A minibinder against a Clostridium DNA specificity protein

The target was a type I restriction modification DNA specificity domain-containing protein from an unclassified Clostridium. The sequence used may represent a single domain of it.

Target sequence: MSKVKLSEIGTFKNGLNFSAERVLSGCKMIGVPDFGDNYLAKLDGLKEVDEDIVSTDYLLQDNDILFVRSNGNKNLVGRAMLIEKIKEKVTFSGFCIRFRITNNNVNPLYMLYLFKSPLFRKLFSNTQQTSISNLNQEILGNIEVELPIIGQQNRIVKVIHGITRKIENNKRINDNLPHQSLMVA

The starting design was a minibinder of 66 residues: NDDDLRDRIIDAYFTNPEHRKLFIELLDRLDFDDDDDDDDDDDGVLDAIRRLMRREMGDDFEALSQ

The two are predicted to dock like this:
């Protein structure tokens, strides 16, 4: 296990603010309402924004992690989810921060599960006693975490993420069942 | 349920160095004992993990997701 700052293993970026009157299509957007208890972002049913105003630097990629940085409901601040299976342009709200891992010896899913852990979430409570409603890149970047070597990261991810995939498959099977017309269909 | 098991594994691994060590030792036994004539499904592996954590961690396992 070695201690590293988050700013040493990846980069942070604030999202864009979008005007409601110019909601054209071409690019999907993740906002705070798309954060729940989910570990992986759901890319269906997202709001769309005008793709012409979204530069490449603001497009999400697989393995990006989003945090809620600010919200009127303080319980949402610091929630995290990982982006995967992007097949179209997707951007993110200015109320979110993107963490993009740049170190090849860091497994993004390991970081997701670390960010979901009670220990990590307690750091926000200790470092932001009054204004937990606003998280920023400096606060996140200065958080230190302990990381094992990549082989050990991958080993724990195989177990935990295997459970996540099973949970997601069970949700997909249940969602495909005609709930009230099962006997008719 | 699987959500509860995932939460308990995350809590065990990331929160307490002694629980982390025990969990790694459990994984070593599963990999070592995964000499499967019944090499079947993820449900079997998850059930084995659940049973071994309960046996080896006892009361600590039951408390992790509380």
């Amino acid at each position: 296990m070695s201690k590293v700052k988050l700013s040493e293993i990846g980069t942070f970026k604030n999202g864009l603010n979008f005007s409601a009157e110019r909601v054209l299509s071409g690019c999907k957007m993740i906002g705070v309402p798309d954060f729940g208890d989910n570990y992986l972002a759901k890319l269906d049913g997202l709001k769309e924004v005008d793709e012409d105003i979204v530069s490449t630097d603001y497009l999400l990629q697989d393995n990006d992690i989003l945090f809620v940085r600010s919200n009127g409901n303080k319980n949402l601040v610091g929630r995290a989810m990982l982006i995967e299976k992007i097949k179209e342009k997707v951007t993110f709200s200015g109320f979110c921060i993107r963490f993009r891992i740049t170190n090849n010896n860091v497994n993004p899913l390991y970081m997701l599960y670390l960010f979901k852990s009670p220990l990590f979430r307690k750091l926000f409570s200790n470092t932001q006693q009054t204004s937990i409603s606003n998280l920023n890149q400096e606060i996140l970047g200065n958080i230190e975490v302990e990381l094992p070597i990549i082989g050990q990261q991958n080993r724990i991810v195989k177990v935990i993420h295997g459970i996540t995939r099973k949970i997601e498959n069970n949700k997909r099977i249940n969602d495909n069942l005609p709930h009230q017309s099962l006997m008719v269909a | 349920n699987d959500d509860d098991l995932r939460d308990r594994i995350i809590d065990a691994y990331f929160t307490n160095p002694e629980h982390r060590k025990l969990f790694i030792e459990l994984l070593d036994r599963l990999d070592f004992d995964d000499d499967d004539d019944d090499d079947d499904d993820d449900d079997g592996v998850l059930d084995a993990i659940r049973r071994l954590m309960r046996r080896e961690m006892g009361d600590d396992f039951e408390a992790l997701s509380q």

The site was mostly helical. Target residues I156, V159, I160, I163 and I167 formed a hydrophobic strip, bordered by the basic R155 and K166 and adjoining a patch made by Y39, Y110, Y113, L114 and S117. The binder laid its first helix across the strip and the patch, while its second and third helices reached the basic border.

All structures and effects on binding were computed rather than measured. Each design made one replacement in the incumbent, the best binder up to that point.

1. Y13→W replaced a tyrosine in the binder's first helix that hydrogen-bonded to target Y110 and rested against Y110 and I156. Computationally, this design bound more favorably than the starting binder, and it became the incumbent. The tryptophan kept the same partners and the hydrogen bond. Elsewhere, binder I24 and I49 gained contact with target Q152 and V159, respectively, and binder D33 formed a backbone hydrogen bond with target K158. Binder D2, F23 and L27 lost their respective contacts with target K166, I156 and V159. The larger ring may have filled the space better while still donating a hydrogen bond, although the wider shifts could also have contributed.

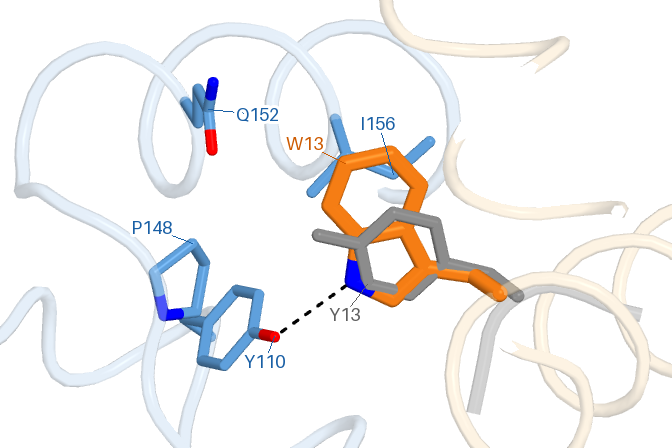
Y13→W beside target Y110, P148, Q152 and I156, with the old side chain in gray, the new one in orange and target residues in blue. In every panel, a dashed line is a polar contact in that particular model; the text goes by what most predictions agree on, which may be fewer bonds.

2. L5→F changed a first-helix leucine that lay against target I163. The binder bearing it was predicted to perform like the incumbent, and the leucine stayed. Phenylalanine met the same isoleucine and nothing more, suggesting that its extra bulk found no use.

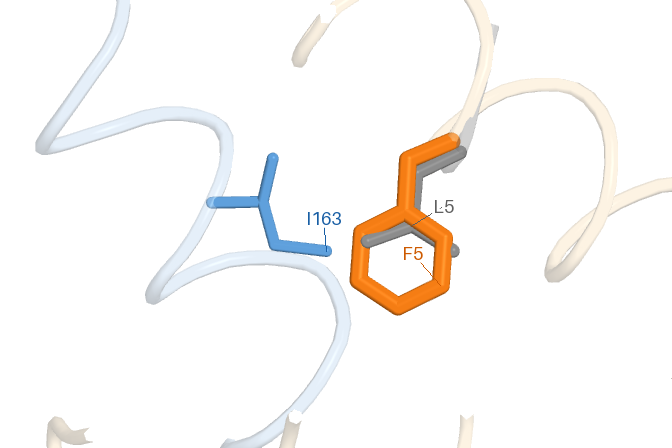
L5→F beside target I163.

3. R20→M replaced an arginine in the binder's second helix that leaned on target M1. Predicted binding fell sharply, and the replacement was dropped. The new methionine only grazed target I156. Binder T15 lost contact with target L119, and binder F32 with target K158 and V159, although binder I24 and L46 picked up target R155 and K166, respectively. The arginine's reach or charge may have helped to seat the binder as a whole.

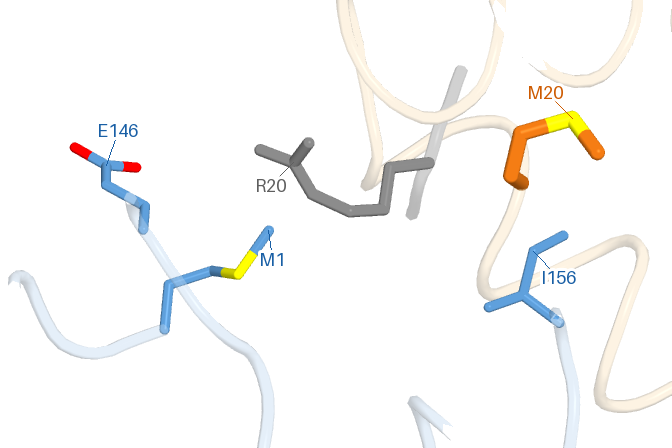
R20→M with target M1, E146 and I156.

4. R6→M altered a first-helix arginine that lay along target Y39, I160 and I163 and hydrogen-bonded to T164. Applied to the incumbent, it strongly disfavored modelled binding and was not kept. Methionine retained the nonpolar partners and touched target T164 and I167, while binder D3 also settled against I167. The hydrogen bond was gone, however, and additional nonpolar contact apparently could not make up for the arginine's polar tip.

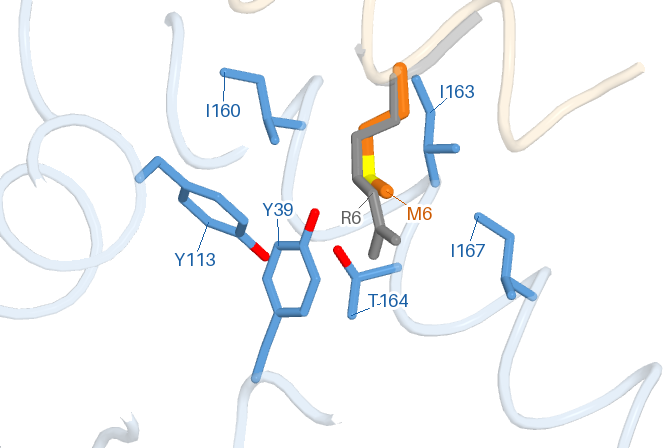
R6→M among target Y39, Y113, I160, I163, T164 and I167.

5. R20→Y put an aromatic ring in place of the second-helix arginine that contacted target M1. In the computation, this binder bound far less favorably than the incumbent, so the arginine remained. Tyrosine made only glancing contact with target P148. Binder F23 regained target I156, but binder T15 and F32 lost the same contacts as with methionine. Neither substitute preserved the contact with M1, which pointed to a need for arginine's shape or charge rather than bulk alone.

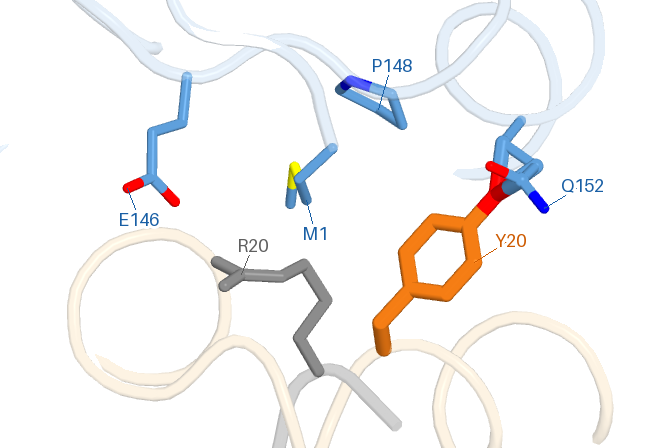
R20→Y with target M1, E146, P148 and Q152.

6. R6→I introduced a branched side chain where the binder's arginine met target Y39, I160 and I163 and hydrogen-bonded to T164. The design was predicted to underperform the incumbent by a wide margin and was set aside. It could not be placed reliably on the target, so its contacts offered no explanation. Like methionine, isoleucine lacks a charge and a side-chain hydrogen-bond donor, a plausible common cause for both results.

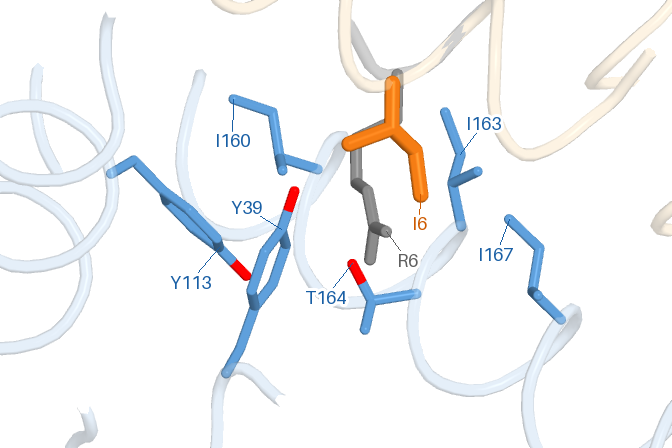
R6→I with target Y39, Y113, I160, I163, T164 and I167.

7. D34→E lengthened an acidic residue in a binder loop that hydrogen-bonded to target N154. Computed binding showed essentially no change, and the incumbent stood. Glutamate rested against N154 without the hydrogen bond, suggesting that this bond was worth little, as is common where water competes for polar groups.

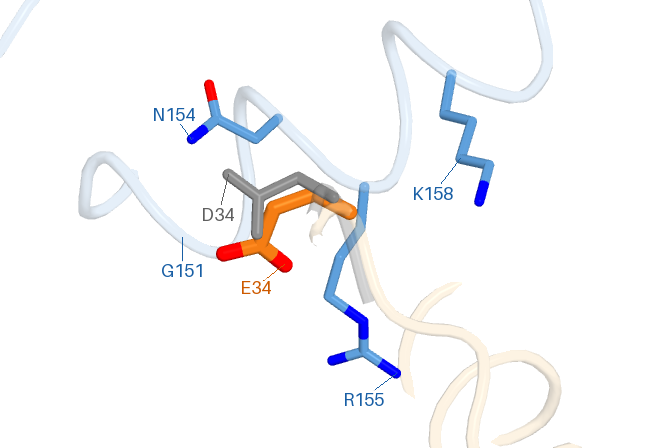
D34→E near target G151, N154, R155 and K158.

8. D36→S removed a charge from the same loop, at a position that just brushed target K158. The replacement was neutral for predicted binding and was not carried forward. The serine made a backbone hydrogen bond with K158, but any benefit may have been offset by loop flexibility or by losing an acid near the lysine.

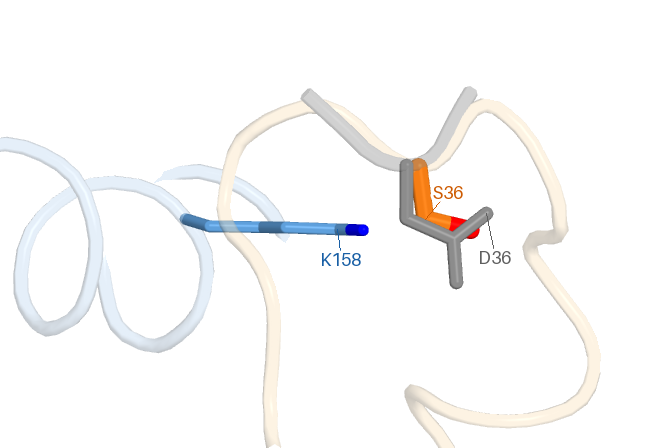
D36→S beside target K158.

9. D33→N neutralized the binder's loop aspartate that shared a backbone hydrogen bond with target K158. As modelled, the design bound comparably to the incumbent, which was retained. Asparagine had no lasting contact with the target, and binder F32 came away from target K158 and V159. Meanwhile, binder D2 reached target K166 and binder D31 formed a salt bridge with target R155. The loop seemed able to trade one set of contacts for another at little cost.

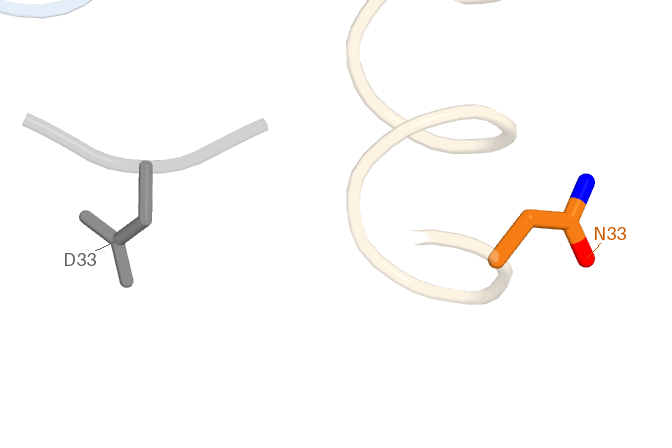
D33→N, with the old binder laid onto the new pose and no target residue close enough to draw.

10. D42→L replaced an aspartate in the binder's third helix that lightly touched target K158. The binder bearing it outperformed the incumbent in the prediction and took its place, now carrying both W13 and L42. Leucine settled onto target G162. Because glycine has no side chain, it leaves a shallow hollow on a helix, and the leucine probably covered this surface better than a short, charged residue could. Its greater preference for helices may also have helped.

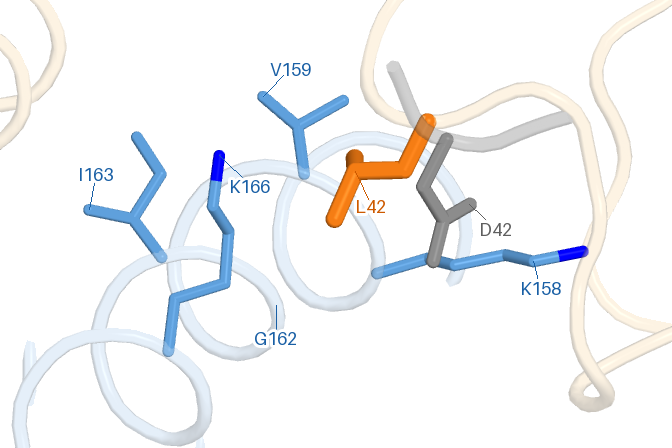
D42→L with target K158, V159, G162, I163 and K166.

11. T15→S removed a methyl group from a first-helix threonine that sat against target L119. No appreciable change in binding was predicted, and threonine was kept. Serine only skimmed L119, which suggested that close contact there contributed little by itself.

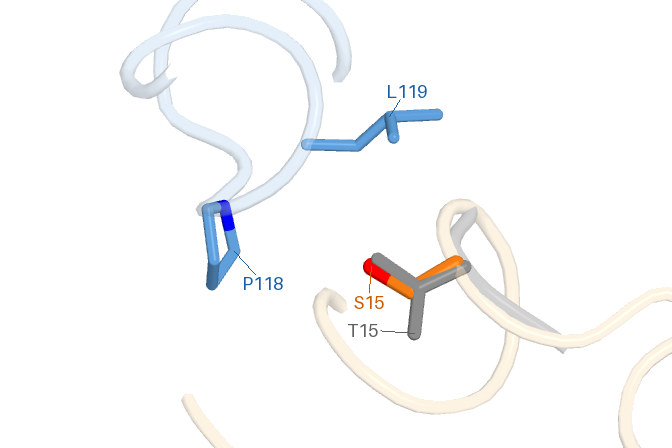
T15→S beside target P118 and L119.

12. D3→E extended an aspartate near the start of the binder's first helix that had marginal contact with target I167. Applied to the incumbent, it left computed binding about the same and was not adopted. Glutamate lay more fully against I167, but this contact at the rim was probably too exposed to matter.

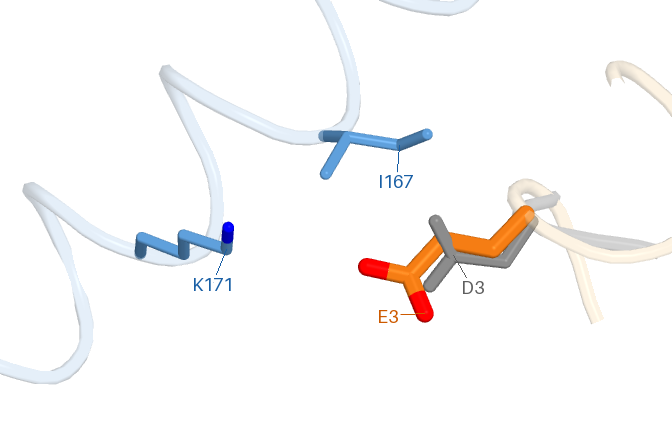
D3→E near target I167 and K171.

13. D34→E was tried again, this time in the incumbent carrying L42, where the loop aspartate had no persistent target partner. Computationally, the two binders bound comparably, and the incumbent stayed. Glutamate reached target N154, while binder L27 lost its packing against target R155. The result again suggested that either acid suited this position.

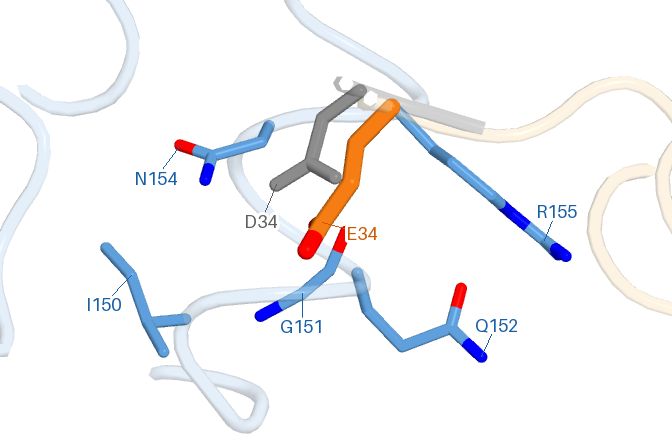
D34→E with target I150, G151, Q152, N154 and R155.

14. F14→S replaced a first-helix phenylalanine nestled among target Y110, Y113, L114 and S117. This binder was predicted to underperform the incumbent and was discarded. Serine made only faint contact with target L114, S117 and L119 and reached neither tyrosine. Binder R20 gained a salt bridge with target E146, and binder L27 regained target V159, but these apparently did not repay the loss of the ring's packing.

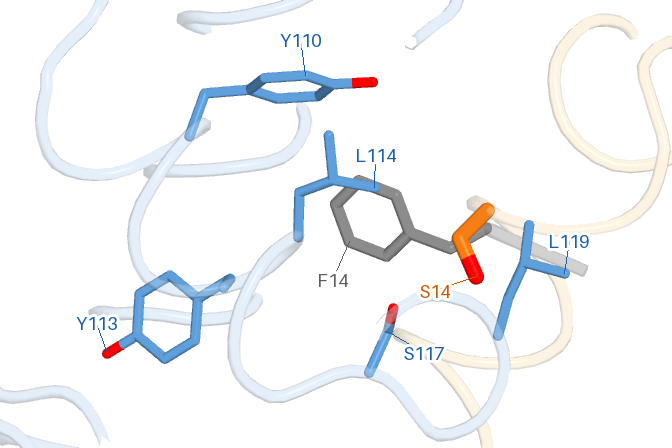
F14→S among target Y110, Y113, L114, S117 and L119.

15. D60→E changed an aspartate in the binder's fourth helix that made no sustained contact with the target. Expected binding was essentially unchanged, and the aspartate remained. Glutamate also found no partner, consistent with a conservative change away from the interface.

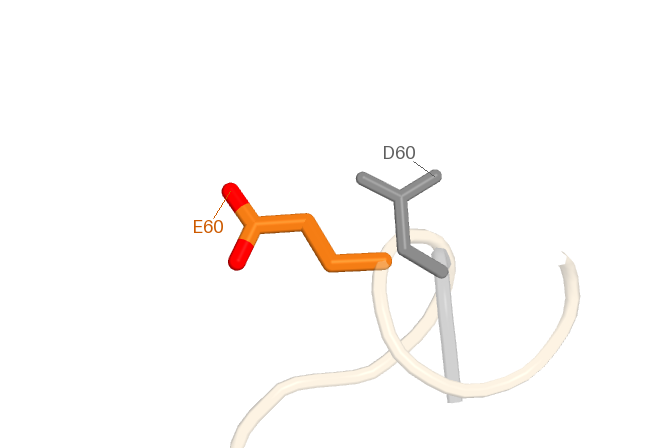
D60→E, with no target residue near enough to be shown.

The best design overall was the tenth, which carried Y13→W and D42→L. It was predicted to bind far better than the starting binder, and its interface was modelled with confidence.

Final sequence: NDDDLRDRIIDAWFTNPEHRKLFIELLDRLDFDDDDDDDDDLDGVLDAIRRLMRREMGDDFEALSQ

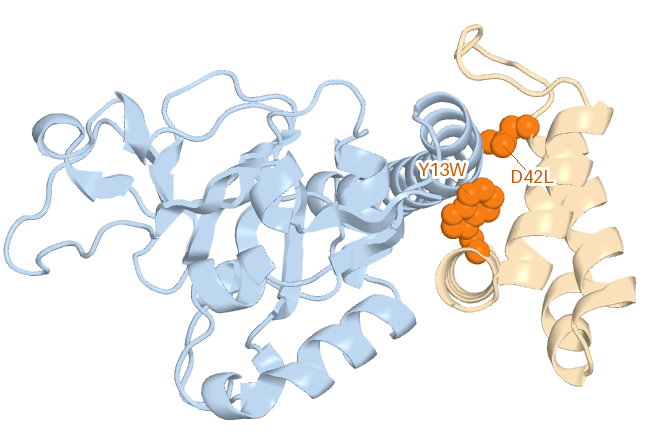
The whole final complex, with the target in pale blue, the binder in pale orange and the side chains that differ from the start as orange spheres.

The predictions favored a binder anchored by its first helix. Position 6 did best with arginine, which lay across target Y39, I160 and I163 and hydrogen-bonded to T164. Tryptophan suited position 13, against target Y110 and I156, and phenylalanine suited position 14, in the patch around target Y110, Y113 and L114. Binder L5, I9 and I10 completed this hydrophobic face. Beyond that helix, the predictions favored arginine at position 20, beside target M1, and a nonpolar leucine at position 42, over target G162. Binder D28 and D43 formed salt bridges with target R155 and K166, and binder L27, F32, L46 and I49 added packing, though none of these was varied.

The changes to avoid, on these predictions, were hydrophobic or aromatic substitutes of the kinds tried for R6 and R20, and a small polar residue in place of F14. Modest changes in the acidic loop, or at binder positions 3, 5, 15 and 60, were tolerated but brought no predicted gain.